Scientist: A tryptophan sits amid the mostly helical site on this target, a DNA repair protein. The binder is a nanobody, with each chain numbered sequentially rather than by an antibody scheme.

Target: MRQRDPNDPDPSSIPMIRENEMIPKEARIDVALEKYLAATPSLQEEISDLSPQEQKQQAQWAFEDEAESRGIEPWELVLELVAESPEELKAMRLEVHQEVAEALGMDLQDYLELNEIDD

Starting nanobody: EVQVVESGGGLVQPGGSLRLSCAASGFNSFFDINFWAWYRQAPGNQHERVAIIGSYGGRDYPDSVKGRFTISRDNAKNTGYLQMNSLKSEDTAVYYCARLVLDLLVSKLTAYWGQGTQVTVSS

Colleague: Every structure and binding effect here is predicted by computation, not measured in a laboratory.

Scientist: In the nanobody, F31 of CDR1 touches target I29 and V78, and Y56 of CDR2 hydrogen-bonds to target E76. What does F31I+Y56K do?

Colleague: It ranks about level with the start, which remains the parent sequence. The pose shifts, I31 keeps only target I29, and K56 forms a salt bridge with target E76. Gains and losses may cancel.

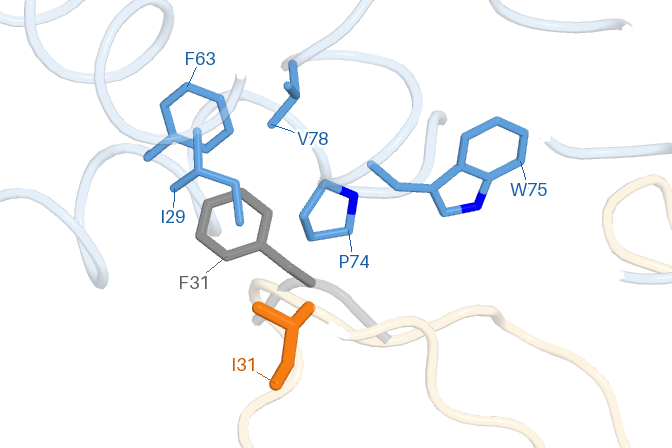
F31I near target I29, F63 and V78, with the old side chain gray, the new one orange and target residues blue. Here and below, any dashes link polar atoms that lie close in one sampled model; some don't hold up in repeat predictions, and the text doesn't count them.

Scientist: What about D32S+I33L in CDR1? D32 grazes target W75, while I33 rests against target W75 and V100.

Colleague: Predicted affinity is essentially unchanged. Although the pose shifts, S32 stays peripheral and L33 keeps both partners, as seems reasonable for a similar hydrophobic side chain.

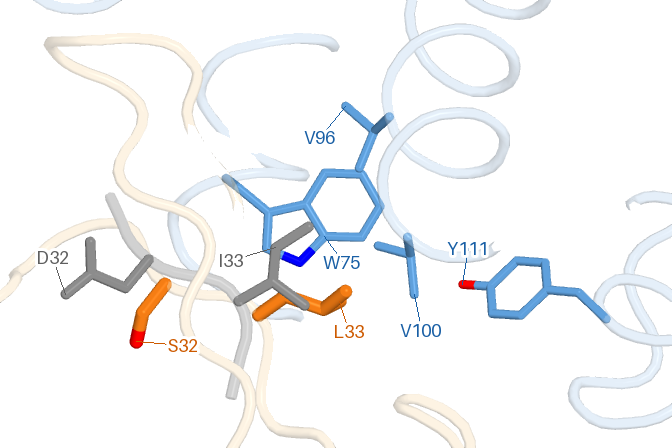
D32S+I33L beside target W75, V96 and V100.

Scientist: In CDR3, S107 hydrogen-bonds to target E99 and L109 touches target A103. How does S107N+L109M fare?

Colleague: It roughly ties with the parent sequence. N107 hydrogen-bonds to target K25, and M109 adds target L104, but framework R49 loses its bond to that leucine's backbone. It looks like an even trade.

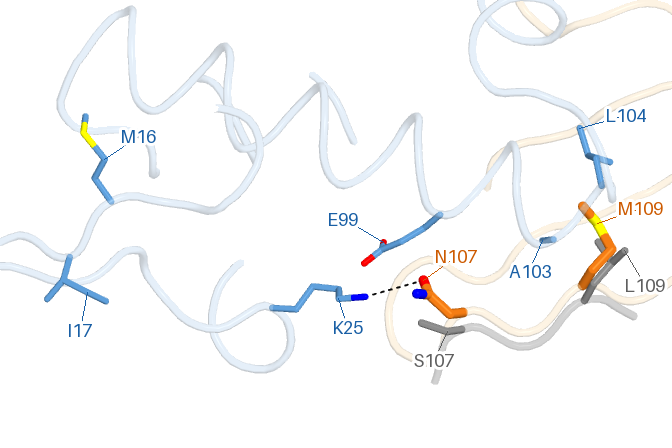
S107N+L109M with target K25, E99, A103 and L104.

Scientist: And F31D+L104V? F31 meets target I29 and V78, while the binder's own L104, in CDR3, touches target W75 and bonds through its backbone to target K25.

Colleague: This design ranks worse. Its placement is too uncertain to describe contacts, but putting a charge among hydrophobic residues is a plausible cost.

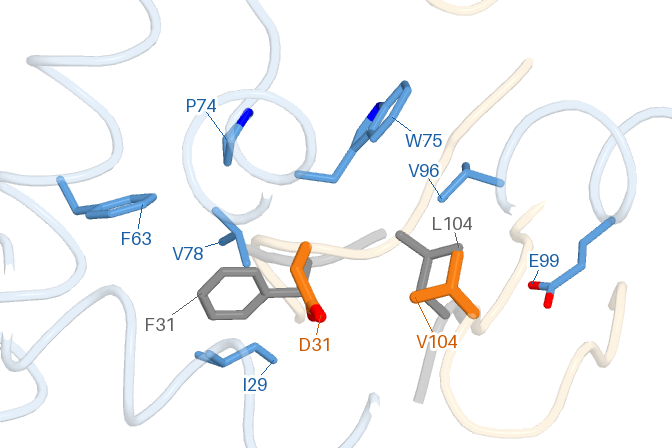
F31D+L104V near target I29, W75 and V78.

Scientist: In CDR2, Y56 bonds to target E76 and R59 skims target L114. What happens with Y56V+R59E?

Colleague: The ranking hardly moves, so the start is still the parent sequence. V56 gives up the hydrogen bond and only brushes target N115, suggesting that the bond is dispensable here.

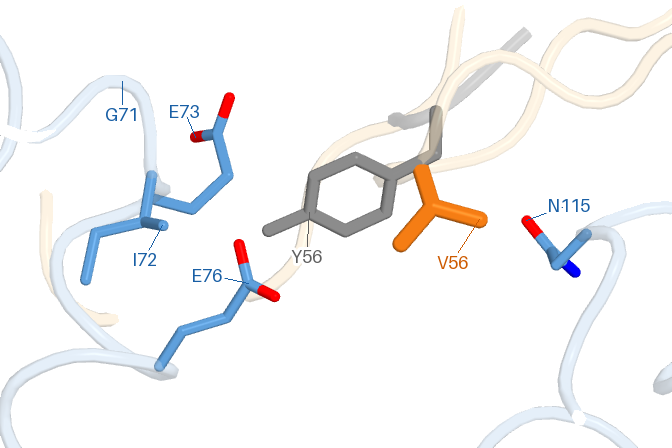
Y56V beside target E73, E76 and N115.

Scientist: G54, also in CDR2, has no consistent target contact. What does G54L do?

Colleague: It brings a large predicted gain and enters the parent sequence. L54 nestles against target M106, Y111, L114 and N115, while binder Y56 gains target N115 and I117. Leucine probably fills a largely hydrophobic hollow that glycine leaves empty.

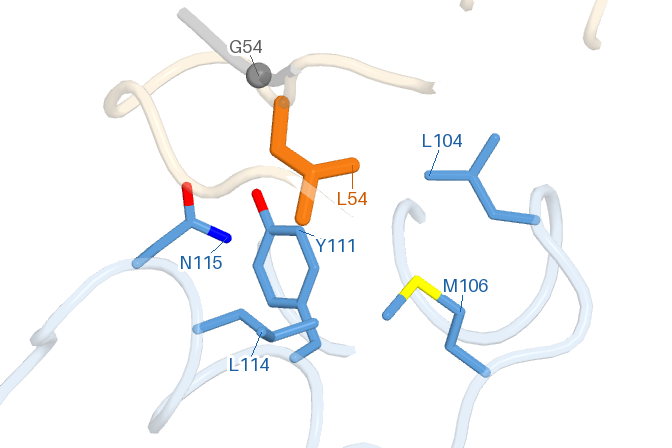
G54L among target M106, Y111, L114 and N115.

Scientist: L105 in CDR3 now lies against target E26. How about L105S?

Colleague: Predicted affinity increases, and the mutation is kept. S105 only grazes target K25, E26 and I29, and binder L104 loses its backbone bond to target K25. The contacts don't explain the gain, though a small polar residue may suit these charged neighbors.

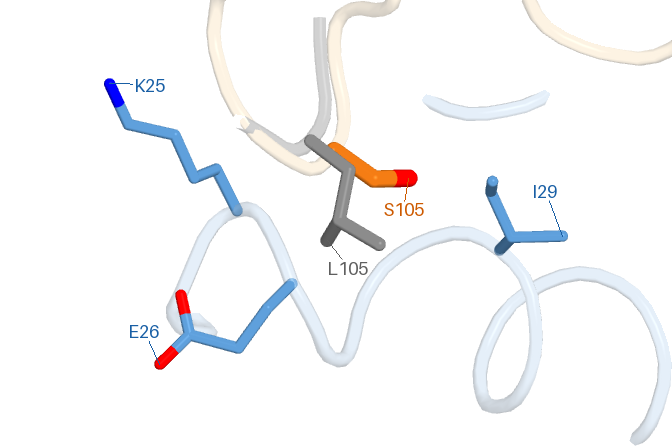
L105S near target K25, E26 and I29.

Scientist: F30 in CDR1 now touches target Q60 and E64, and G57 in CDR2 brushes target N115. What comes of F30I+G57N?

Colleague: It ranks better and becomes the parent sequence. I30 keeps both partners, adds target I29, L33, F63, P74 and V78, and makes a backbone-to-backbone hydrogen bond with target W75. N57 stays marginal. CDR1 may sit more snugly, but neither mutation is tested alone.

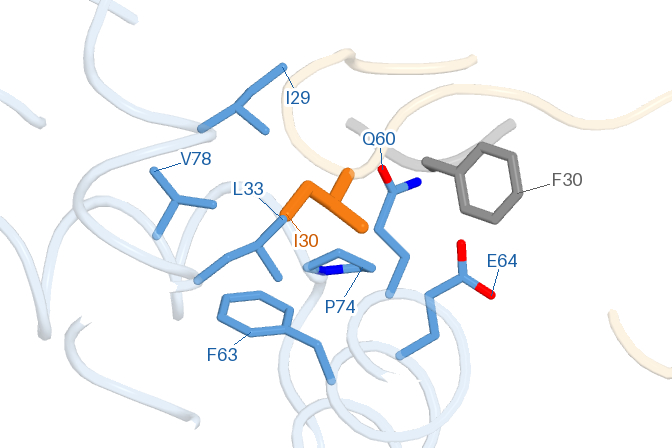
F30I among target I29, L33, Q60, F63 and E64.

Scientist: With I30 in that cluster and binder I33 against target W75, what does I30Y+I33D do?

Colleague: It comes out far behind in the prediction, and no reliable binding arrangement emerges. Tyrosine may crowd the cluster, aspartate may be costly to bury beside tryptophan, or both.

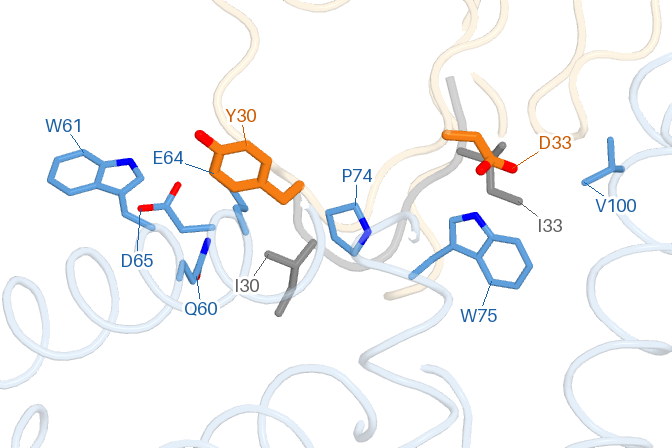
I30Y+I33D laid onto the earlier design's pose, near target Q60, E64, P74 and W75.

Scientist: Binder F31 now contacts target R28, I29, W75, V78 and L79, while R59 still skims target L114. What about F31I+R59L?

Colleague: That is a large predicted loss. I31 retains only target I29, binder I30 loses target L33 and V78, and L59 remains peripheral. The earlier design containing F31I holds level, so perhaps the ring matters more in this parent sequence, although the accompanying mutation also differs.

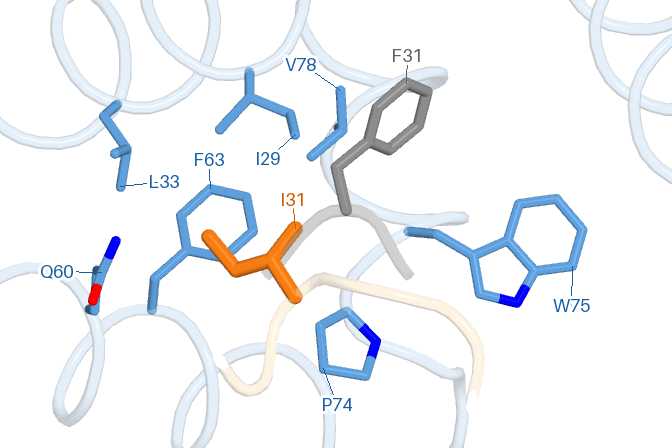
F31I beside target I29, L33, W75 and V78.

Scientist: In CDR3, L102 meets target E99 and V100, and binder L104 meets target W75 and V96. How does L102F+L104V compare?

Colleague: The pair is expected to enhance affinity, and both mutations carry forward. F102 adds target A103, while V104 keeps target W75. Binder F31 gains target L33, Q60 and F63 as binder I30 withdraws from part of that patch. The new ring may cover the helix better, but the two effects can't be separated.

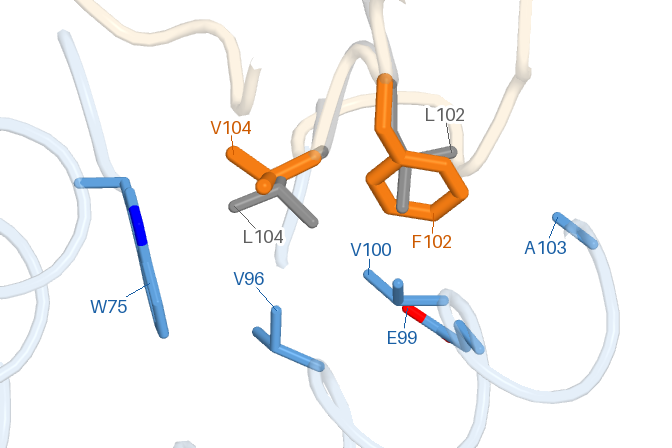
L102F+L104V with target W75, E99, V100 and A103.

Scientist: And F31N+Y56L? F31 now touches target I29, L33, Q60, F63, P74 and V78. Y56 bonds to target E76 and N115 and touches target I117.

Colleague: Predicted affinity decreases. N31 holds only target I29, and L56 only target N115. Binder I30 regains some contacts, apparently too little to make up for losing both aromatic rings.

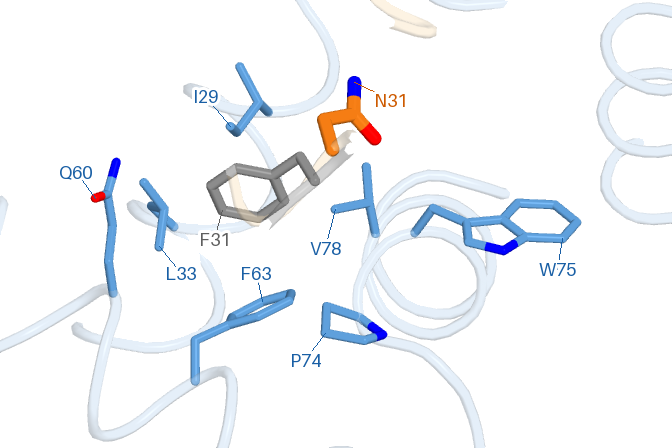
F31N among target I29, L33, F63 and V78.

Scientist: F35 in CDR1 rests on target V100 and L104. What does F35L change?

Colleague: It is neutral in the prediction, so the parent sequence stays. L35 keeps target L104 but loses target V100, suggesting that a smaller hydrophobic residue suffices.

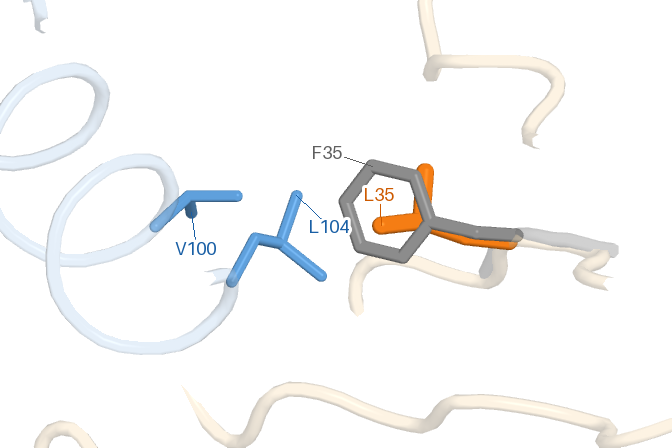
F35L beside target V100 and L104.

Scientist: Binder L54 sits against target M106, Y111, L114 and N115, and S105 grazes target K25, E26 and I29. What about L54R+S105I?

Colleague: The combination is expected to reduce affinity. R54 forms a salt bridge with target E73 and bonds to target N115 but leaves the hydrophobic partners, and binder Y56 loses hydrogen bonds. I105 contacts target E26 and I29. Each mutation replaces an earlier favorable residue, so either could contribute.

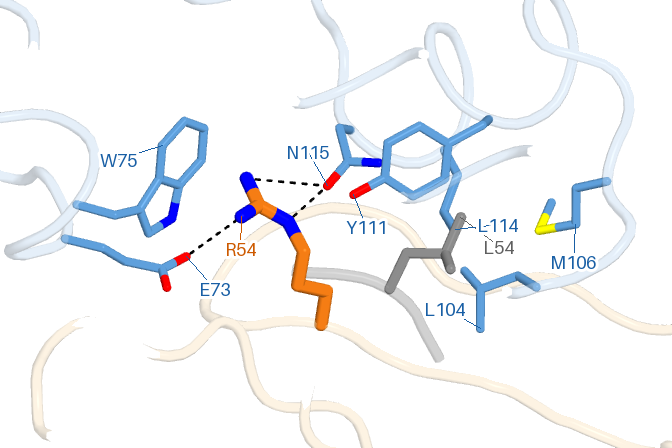
L54R near target E73, M106, Y111, L114 and N115.

Scientist: What does F31H do, given that F31 spans target I29, L33, Q60, F63, P74 and V78?

Colleague: It ranks worse. H31 keeps only target I29. This single mutation isolates the position, and suggests that a smaller, more polar ring cannot cover the patch as phenylalanine does.

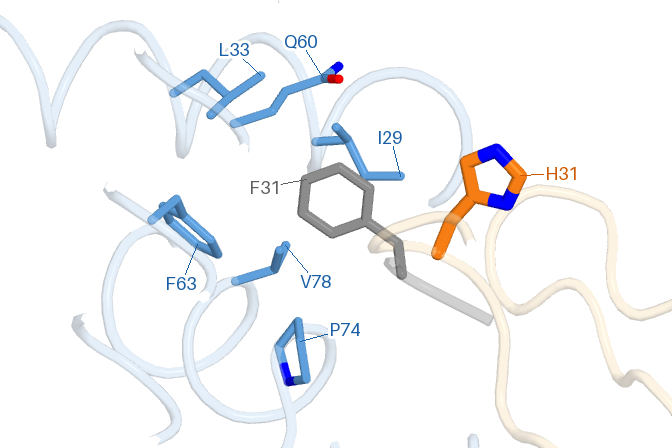
F31H among target I29, L33, F63, P74 and V78.

Scientist: Which design is best overall?

Colleague: The one carrying F30I+G54L+G57N+L102F+L104V+L105S. It ranks far better than the start, and its interface is predicted with confidence.

Final nanobody: EVQVVESGGGLVQPGGSLRLSCAASGFNSIFDINFWAWYRQAPGNQHERVAIILSYNGRDYPDSVKGRFTISRDNAKNTGYLQMNSLKSEDTAVYYCARLVFDVSVSKLTAYWGQGTQVTVSS

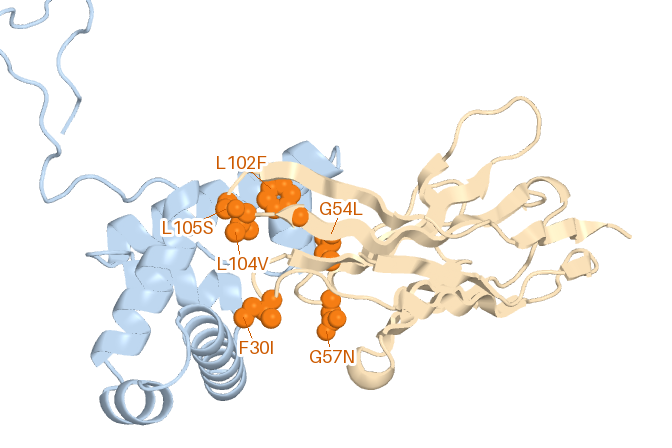
The final complex, with the target pale blue, the binder pale orange and side chains that differ from the start as orange spheres.

Scientist: So what does this target want from a binder?

Colleague: The predictions favor fitted hydrophobic side chains on all three loops. The clearest case is leucine at binder position 54, against target M106, Y111 and L114. Phenylalanine suits position 31, over target I29, L33, F63 and V78. With support only from paired mutations, they also favor isoleucine at 30, phenylalanine at 102 along target E99, V100 and A103, and aliphatic residues at 33 and 104 against target W75.

At the charged edge, serine is preferred at binder position 105, while position 35 accepts leucine or phenylalanine. Designs with polar residues at 31, or with charge at 33 or 54, rank worse, though most carry a second mutation. The predictions discourage trading hydrophobic coverage for a salt bridge.